# Tuning a nanobody against a DUF4440 protein

The target is a DUF4440 domain-containing protein from Crocinitomicaceae: MNTLHISDTTQLKEIKKAFNDKFSHLKIEFFAEEHESGEASTYKSMYDDELYLKDIRTNHSEGDLSIDGHQKTSTFESNFKEHFGVNVQVWRRAGNLWLQTTITDKWTLSEQEKKGVEYDS

The starting nanobody is: EVQLQESGGGLVQAGGSLRLSCAASGRTFSLYAMGWFRQAPGKEREFVAEILLIEGIAYYADSVKGRFTISRDNAKNTVYLQMNSLKPEDTAVYYCAAELITSPGYGYWGQGTQVTVSS

Structure prediction before any mutation:
Amino acid sequence: MNTLHISDTTQLKEIKKAFNDKFSHLKIEFFAEEHESGEASTYKSMYDDELYLKDIRTNHSEGDLSIDGHQKTSTFESNFKEHFGVNVQVWRRAGNLWLQTTITDKWTLSEQEKKGVEYDS
Amino acid sequence: EVQLQESGGGLVQAGGSLRLSCAASGRTFSLYAMGWFRQAPGKEREFVAEILLIEGIAYYADSVKGRFTISRDNAKNTVYLQMNSLKPEDTAVYYCAAELITSPGYGYWGQGTQVTVSS
């Protein structure tokens, strides 16, 4: 699956689950504050995943969001913000930890996933 | 280009310690991660430890957790692997490797240094 449907009736956890189903060593988190490219989002602005998209945004556009693995991490994050009005950050599994992918946001989602997988073997 | 030079390998008795060093030279400002891998005879190369040079976060294979410590000295462009409580099964050639910010995957490798742990 290369797309997710985005609407006001979508819960954050549904998007997070669908993303992680495709990229088992990546996750996304939703934030109230936008971040600049290469910049980490703060934990204090992180939304509860039980919320709905309508609860955290003023741009109520509906449509499909690409999760194609060939896109850069930064492109994915900016498309989410620009088209759907939502601030997201991609995190990569790093052993027992999760890392925000700020330094490597020019890597593709597939490259991020491959990096995360390397620590499992 | 980045060049990596390992040192510190040798022969040690079980229960002993060794400290490996890997000095990086060349375009070292572009490094994202440095790590250690090892290969015993007849086995595939396996991950040992990694440190992310900017974040400072270290990761370890389960087989070495609690015994091995990776650290960095960014001023010297050098990473270290402190290996304590060594076991005969730690015997291998240990390779240093580097990953660039711009090029995911470990693309740069040292020549390897032999670590032999005798019973």
């Amino acid at each position: 699956m290369n797309t997710l449907h985005i609407s006001d009736t979508t819960q954050l956890k549904e998007i997070k689950k669908a993303f992680n189903d495709k990229f088992s060593h990546l996750k996304i988190e939703f934030f109230a504050e936008e971040h600049e490219s290469g910049e980490a989002s703060t934990y204090k602005s992180m939304y509860d995943d039980e919320l709905y998209l309508k609860d955290i945004r003023t741009n109520h556009s509906e449509g499909d969001l690409s999760i194609d693995g060939h896109q850069k991490t930064s492109t994915f994050e900016s498309n989410f913000k620009e088209h759907f009005g939502v601030n997201v950050q991609v995190w990569r599994r790093a052993g027992n930890l999760w890392l925000q992918t700020t330094i490597t946001d020019k890597w593709t989602l597939s490259e991020q996933e491959k990096k995360g997988v390397e620590y499992d073997s | 280009e980045v060049q990596l030079q390992e040192s510190g390998g040798g022969l040690v008795q079980a229960g002993g310690s060794l400290r490996l060093s890997c000095a990086a030279s060349g375009r070292t400002f572009s490094l994202y991660a440095m790590g250690w891998f090892r290969q015993a005879p007849g086995k595939e190369r396996e991950f040992v430890a990694e440190i992310l040079l900017i974040e400072g976060i270290a990761y370890y294979a389960d087989s070495v957790k609690g015994r091995f410590t990776i650290s960095r000295d960014n001023a010297k462009n050098t990473v270290y692997l402190q290996m304590n409580s060594l076991k005969p099964e730690d015997t291998a050639v240990y390779y240093c490797a580097a990953e660039l910010i711009t090029s995911p995957g470990y693309g740069y490798w040292g020549q390897g240094t032999q670590v032999t742990v005798s019973s």

Residues are numbered sequentially along each chain, not by an antibody scheme. All structures and binding effects here are computed predictions rather than measurements.

The target site mixes hydrophobic and aromatic residues (Leu99, Ile103, Trp107, Tyr119) with charged ones (Arg92, Glu111, Lys115). At the start, the nanobody's CDR1 loop reaches Arg92 and the area around Ile103, CDR2 stretches from Ile103 to Tyr119, and CDR3 gathers around Trp107. Each design modifies the best one so far, called the current lead.

## 1. Isoleucine 54 to methionine

Suppose we change isoleucine 54 to methionine in CDR2. Is binding predicted to drop? No, it is predicted to stay about level, so the starting design remains the lead.

Both hydrophobic side chains rest against the target's Ile103. Elsewhere, the binder's Glu55 shifts from that residue to the target's Leu99, its Ile101 picks up Ile103, and its Glu99 loses packing against the target's Lys115. These shifts seem to balance out.

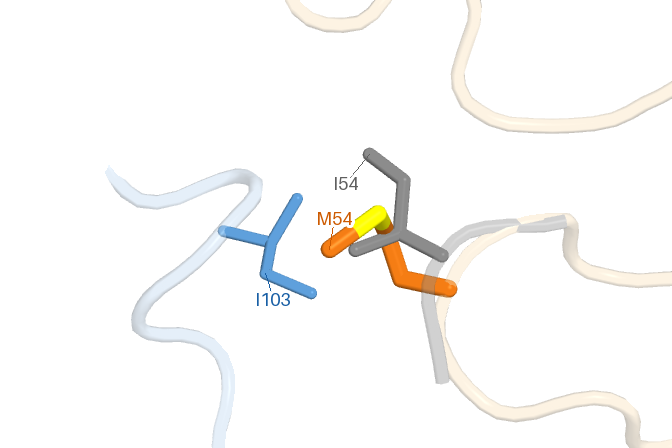
Isoleucine 54 to methionine beside Ile103, with the old side chain in gray, the new one in orange and the target in blue. Only one of the repeated predictions is pictured each time, with dashes for its possible hydrogen bonds; the text goes by what most predictions agree on, which may be fewer bonds.

## 2. Isoleucine 57 to phenylalanine

Is changing isoleucine 57 to phenylalanine in CDR2 harmful or helpful? Helpful, according to the prediction, and this design becomes the lead.

Ile57 lies against the target's Leu99, whereas Phe57 reaches Ala94, Leu97 and Tyr119. The larger, flat ring probably covers this nonpolar patch better, even though the binder's Glu99 loses its packing against the target's Lys115.

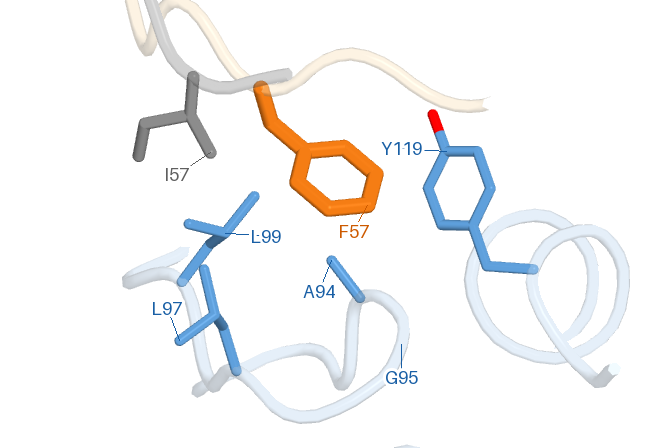
Isoleucine 57 to phenylalanine among the target's Ala94, Leu97, Leu99 and Tyr119.

## 3. Positions 50, 59 and 104

Take glutamate 50 to glutamine and tyrosine 59 to lysine in CDR2, plus proline 104 to tryptophan in CDR3. Is predicted binding better or worse than the current lead's? Far worse, and the changes are dropped.

In the lead, Glu50 forms a salt bridge with the target's Lys115, Tyr59 contacts its Tyr119 and Asp120 backbone, and Pro104 fits against its Trp107 and Glu111. The new design cannot be placed reliably on the target. Lost charge pairing or added bulk could be responsible, but no one change can be singled out.

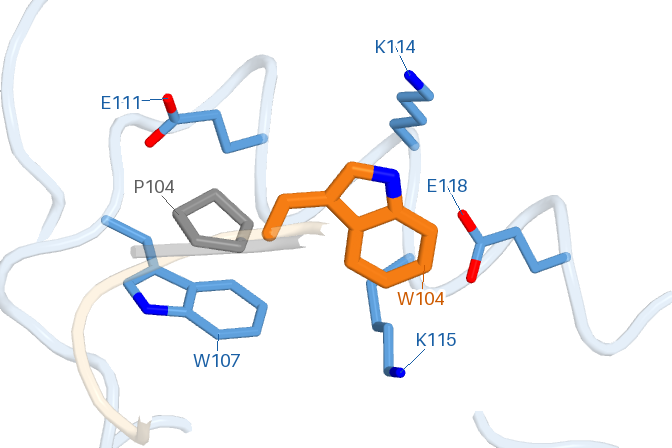
Proline 104 to tryptophan, overlaid on the lead's pose near the target's Trp107, Glu111 and Lys115.

## 4. Glutamate 50 to isoleucine

Assume the only change is glutamate 50 to isoleucine. Is binding expected to fall? Yes, sharply, so Glu50 stays.

Besides pairing with the target's Lys115, Glu50 hydrogen-bonds to Tyr119 and sits against it. Isoleucine can form neither polar bond, which likely explains why no dependable bound arrangement emerges.

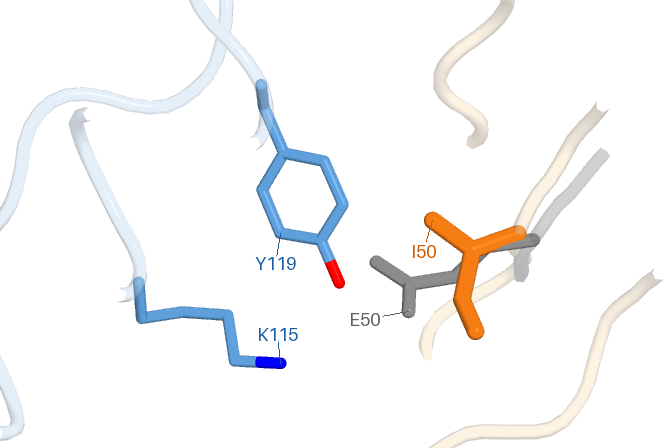
Glutamate 50 to isoleucine, with the target's Lys115 and Tyr119.

## 5. Isoleucine 54 to histidine

Does changing isoleucine 54 to histidine hurt or help? It is predicted to help, and His54 joins Phe57 in the lead.

Histidine touches the target's Ile103, just as isoleucine and methionine do, so the contacts don't explain the gain. A flat, more polar ring may simply suit these surroundings better.

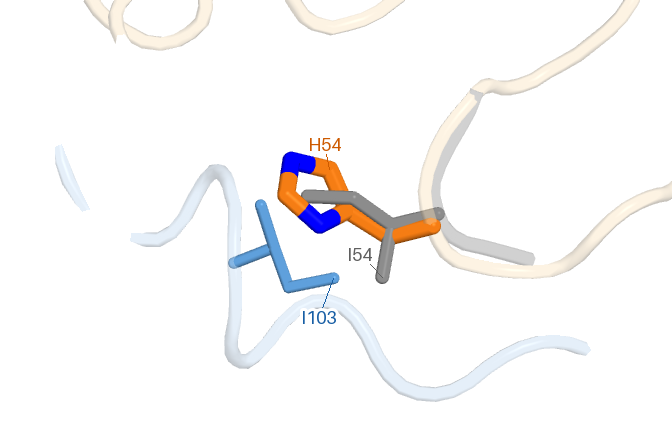
Isoleucine 54 to histidine beside the target's Ile103.

## 6. Tyrosine 59 to serine

Does changing tyrosine 59 to serine leave the nanobody binding the target better or worse? Worse, by prediction, so Tyr59 is kept.

In the current lead, Tyr59 leans on the target's Tyr119 and hydrogen-bonds to the backbone of Ser121. Serine still touches Tyr119 but loses the bond, presumably because its hydroxyl cannot reach as far.

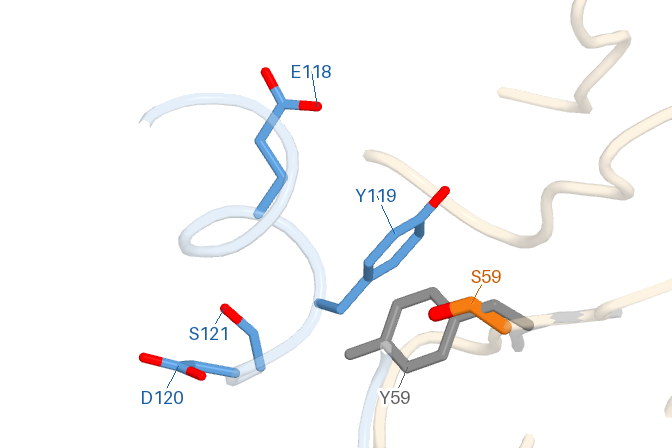
Tyrosine 59 to serine, with the target's Glu118, Tyr119, Asp120 and Ser121.

## 7. Serine 103 to glutamate

Suppose we change serine 103 to glutamate in CDR3. Does predicted binding weaken? No, it holds roughly steady, and the lead is unchanged.

Either side chain only grazes the target's Trp107, and the added negative charge appears to find no partner.

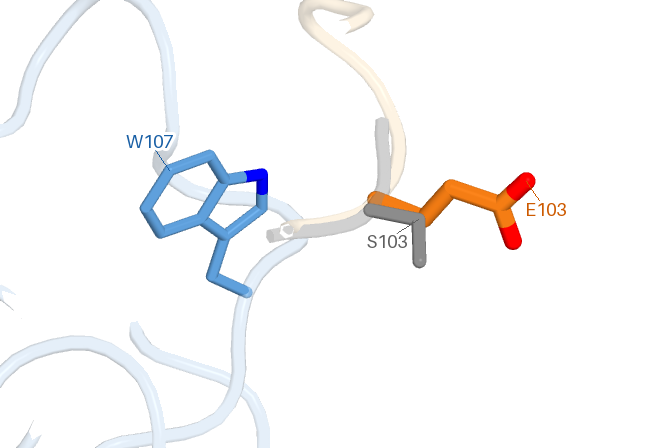
Serine 103 to glutamate near the target's Trp107.

## 8. Phenylalanine 29 to serine

Is changing phenylalanine 29 to serine in CDR1 harmful or helpful? Neither, the prediction suggests, and Phe29 stays.

Neither residue makes lasting contact with the target, which is probably why removing a whole aromatic ring matters so little.

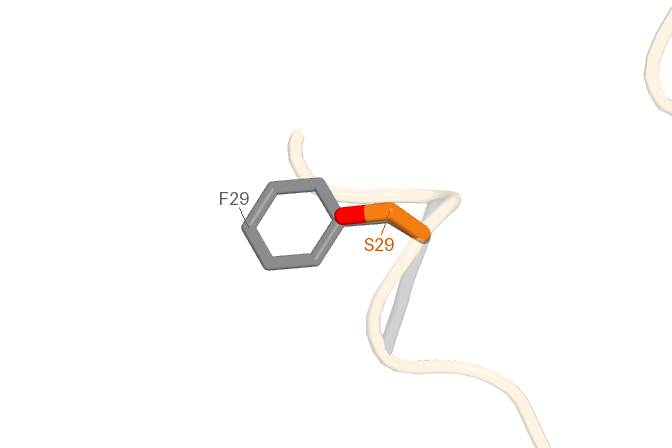
Phenylalanine 29 to serine, with no target residue close enough to draw.

## 9. Positions 31, 99 and 103

Combine leucine 31 to isoleucine in CDR1 with glutamate 99 to methionine and serine 103 to lysine in CDR3. Is modelled binding better or worse? Better, and all three changes enter the lead.

Position 31 has no consistent target contact before or after, and position 103 still just brushes the target's Trp107. Met99 keeps glutamate's contact with Trp107 but gives up its salt bridge to the target's Lys115. A flexible, nonpolar chain may suit the tryptophan ring well enough to repay that loss, though the gain can only be assigned to the trio.

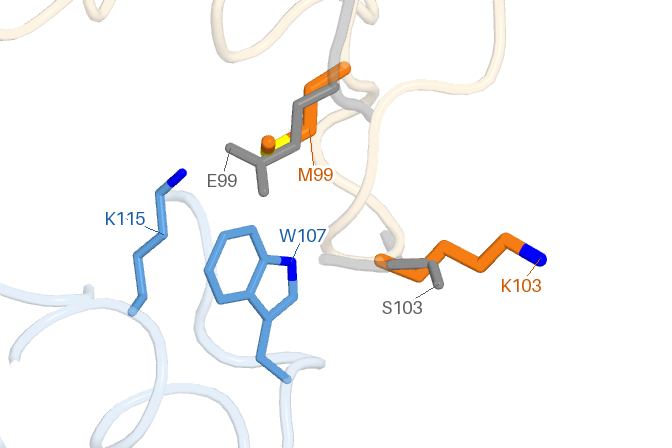
Glutamate 99 to methionine and serine 103 to lysine, with the target's Trp107 and Lys115.

## 10. Phenylalanine 57 to isoleucine

Assume we change phenylalanine 57 back to isoleucine. Is binding predicted to drop? Yes, it is, so Phe57 remains.

The ring now spans the target's Ala94 and Tyr119, while isoleucine contacts Leu97 and Leu99. Together with design 2, this suggests that reaching Ala94 and Tyr119 is worth more than touching the leucines.

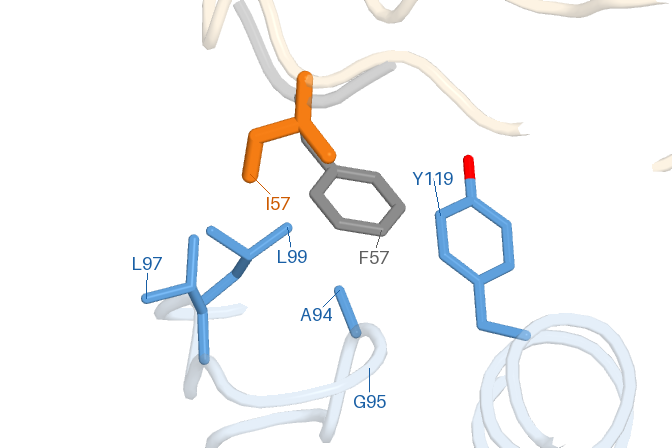
Phenylalanine 57 to isoleucine among the target's Ala94, Leu97, Leu99 and Tyr119.

## 11. Positions 32, 55 and 59

Is it harmful or helpful to change tyrosine 32 to aspartate in CDR1, with glutamate 55 to leucine and tyrosine 59 to phenylalanine in CDR2? Very harmful, by prediction, and none is kept.

The lead's Tyr32 hydrogen-bonds to the target's Arg92 and nestles against Ile103, Thr104 and Trp107. Glu55 touches the target's Leu99, and Tyr59 now bonds to its Glu118 backbone. The new design has no convincing bound position. Losing the well-connected Tyr32 ring is a plausible cause, but the other changes may contribute.

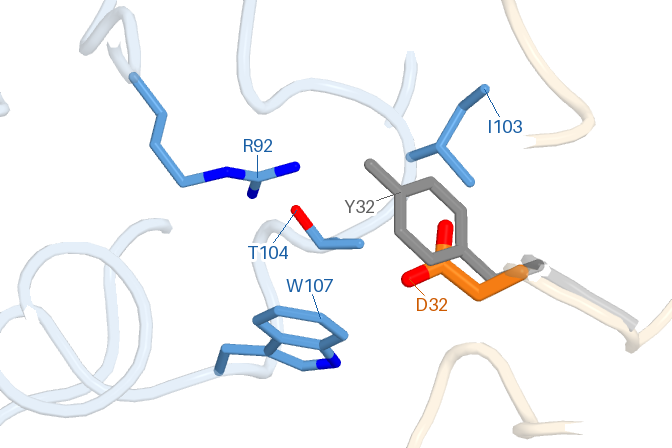
Tyrosine 32 to aspartate, overlaid on the lead's pose with the target's Arg92, Ile103, Thor104 and Trp107.

## 12. Proline 104 to valine

After changing proline 104 to valine, is the nanobody predicted to hold the target more or less tightly than the current lead does? Far less tightly, so proline stays.

Pro104 sits against the target's Trp107 and Glu111, and with valine the binding geometry becomes uncertain. As the two residues are similar in size, proline's ring shape or its restraint on the CDR3 backbone is likely what counts.

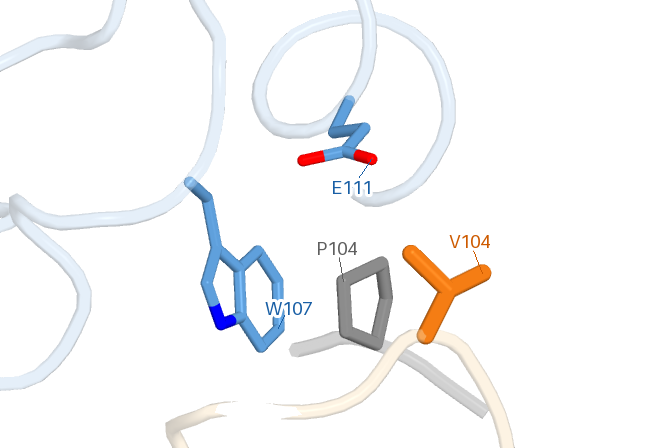
Proline 104 to valine, overlaid on the lead's pose beside the target's Trp107 and Glu111.

## 13. Leucine 52 to methionine

Suppose we change leucine 52 to methionine in CDR2. Is binding expected to fall? Yes, steeply, and Leu52 is retained.

Leucine only skims the target's Arg92, Leu99 and Tyr119, while methionine presses on the latter two. More contact accompanies a poorer result, so the contacts alone don't explain it. Leucine's shape may help position neighbouring binder side chains.

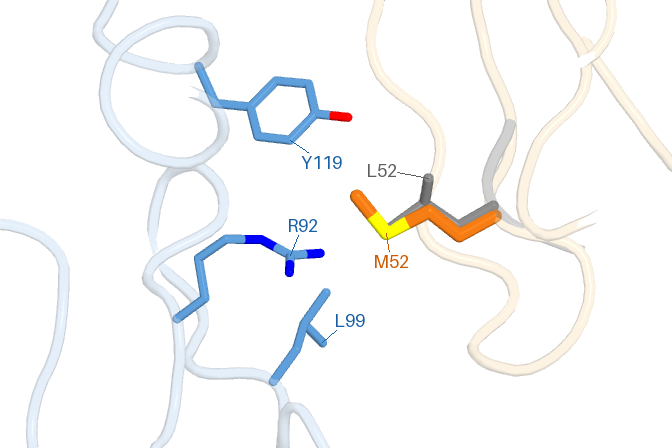
Leucine 52 to methionine, with the target's Arg92, Leu99 and Tyr119.

## 14. Positions 52, 100 and 101

Does it hurt or help to change leucine 52 to phenylalanine, along with leucine 100 to tyrosine and isoleucine 101 to leucine in CDR3? It is predicted to hurt badly, so the lead stands.

The lead's Leu52 and Leu100 touch the target only lightly, while Ile101 lies against the target's Ile103 and makes a backbone hydrogen bond to Trp107. No trustworthy complex emerges after the changes. Design 13 makes position 52 a suspect, without clearing the other two.

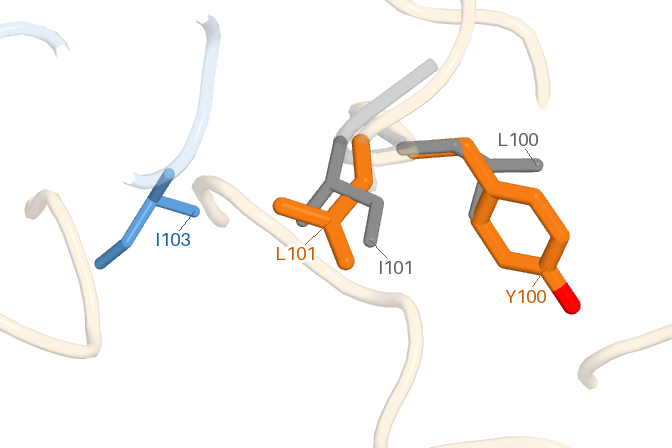
Isoleucine 101 to leucine and leucine 100 to tyrosine, overlaid on the lead's pose near the target's Ile103.

## 15. Leucine 100 to aspartate

Is predicted binding better or worse after changing leucine 100 to aspartate? Neither: it looks about equal, and Leu100 stays.

Both residues make only glancing contact with the target's Trp107. Tolerance of such different chemistry suggests that this side chain contributes little to the interface.

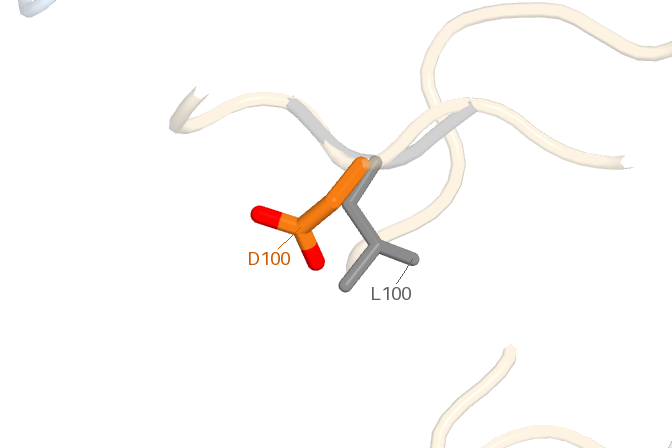
Leucine 100 to aspartate, with no target residue near enough to show.

## 16. Positions 50, 52 and 59

Assume we change glutamate 50 to lysine, leucine 52 to tyrosine and tyrosine 59 to phenylalanine. Is binding predicted to drop? Yes, by a wide margin, and all three are discarded.

The design finds no reliable placement. Lysine puts a positive charge where Glu50 pairs with the target's Lys115, tyrosine adds bulk at the lightly contacting position 52, and phenylalanine lacks a hydroxyl to offer the target's Glu118 backbone. Any of these could contribute.

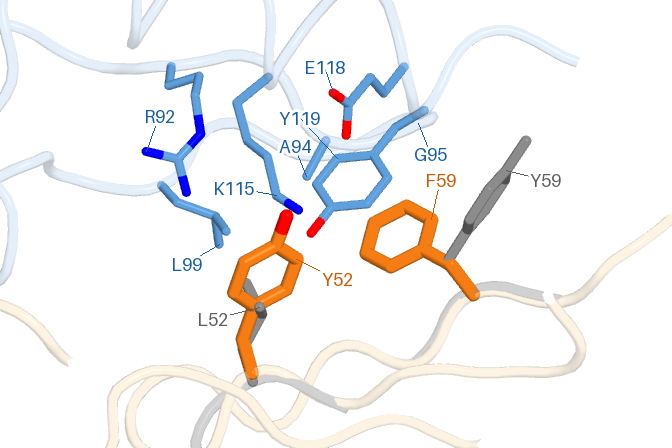
Tyrosine 59 to phenylalanine and leucine 52 to tyrosine, overlaid on the lead's pose near the target's Arg92, Leu99, Glu118 and Tyr119.

## 17. Methionine 99 to leucine

Is changing the binder's methionine 99 to leucine harmful or helpful? Severely harmful, the prediction says, so Met99 stays.

Methionine lies against the target's Trp107, while the leucine design has no well-defined bound position. Since glutamate also makes this contact, hydrophobicity alone seems not to be the requirement. Methionine and glutamate are both longer than leucine, whose earlier branch may fit poorly.

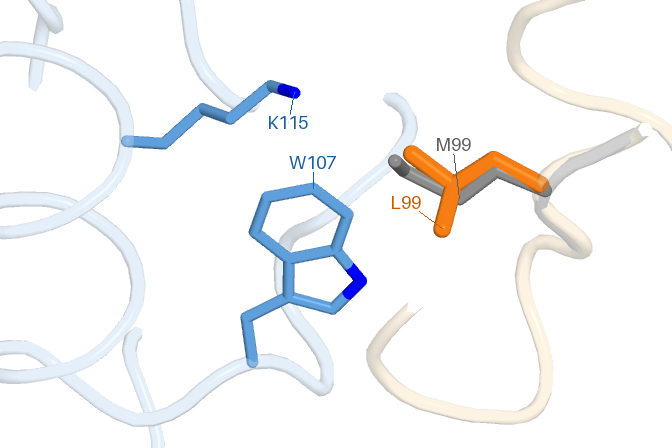
Methionine 99 to leucine, overlaid on the lead's pose with the target's Trp107 and Lys115.

## 18. Lysine 103 to isoleucine

Does changing the nanobody's lysine 103 to isoleucine leave it a better or worse binder than the current lead? Worse, as modelled, and Lys103 is kept.

Both residues merely brush the target's Trp107, so the contacts offer no explanation. Serine, glutamate and lysine are all tolerated here, which hints at an exposed position that prefers a polar side chain.

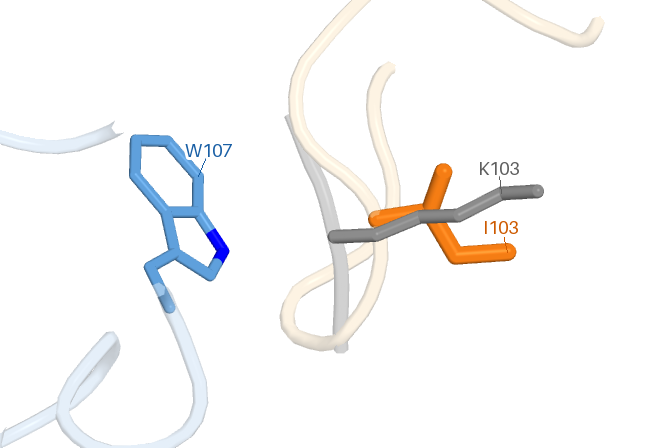
Lysine 103 to isoleucine near the target's Trp107.

## What this target wants

The best design overall is design 9: EVQLQESGGGLVQAGGSLRLSCAASGRTFSIYAMGWFRQAPGKEREFVAEILLHEGFAYYADSVKGRFTISRDNAKNTVYLQMNSLKPEDTAVYYCAAMLITKPGYGYWGQGTQVTVSS

It carries Ile31, His54, Phe57, Met99 and Lys103. Its predicted binding is far better than the starting nanobody's, though confidence in the modelled interface is only moderate.

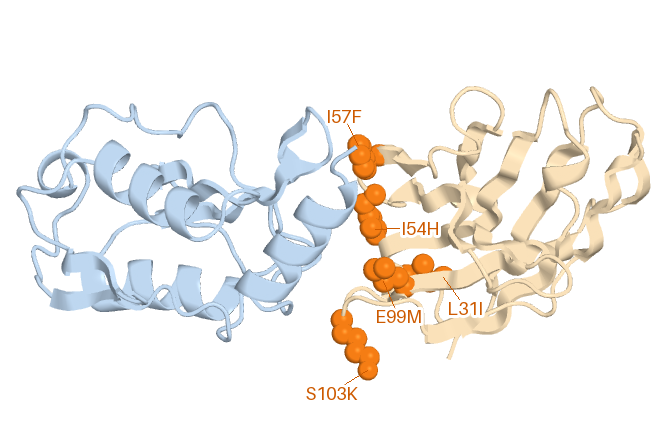
The final complex, with the target in pale blue, the binder in pale orange and the side chains that differ from the start as orange spheres.

Around the target's Lys115 and Tyr119, the predictions favor an acidic Glu50 in the binder for its salt bridge and hydrogen bond, an aromatic Phe57 that also reaches the target's Ala94, and a Tyr59 long enough to bond to the target's backbone. Beside the target's Ile103, they favor histidine at binder position 54 over isoleucine or methionine.

Around the target's Trp107, they favor a rigid Pro104 and a long, slender Met99 in the binder. Its Tyr32 and Ile101 also carry this part of the interface, although neither is changed alone. Binder positions 29 and 100 look tolerant, and 103 seems best kept polar.

The predictions argue against a hydrophobic replacement for Glu50, smaller side chains at 57 or 59, leucine at 99 and valine at 104. They also favor leaving Leu52 alone, since even a mild substitution at this lightly contacting position is predicted to be costly.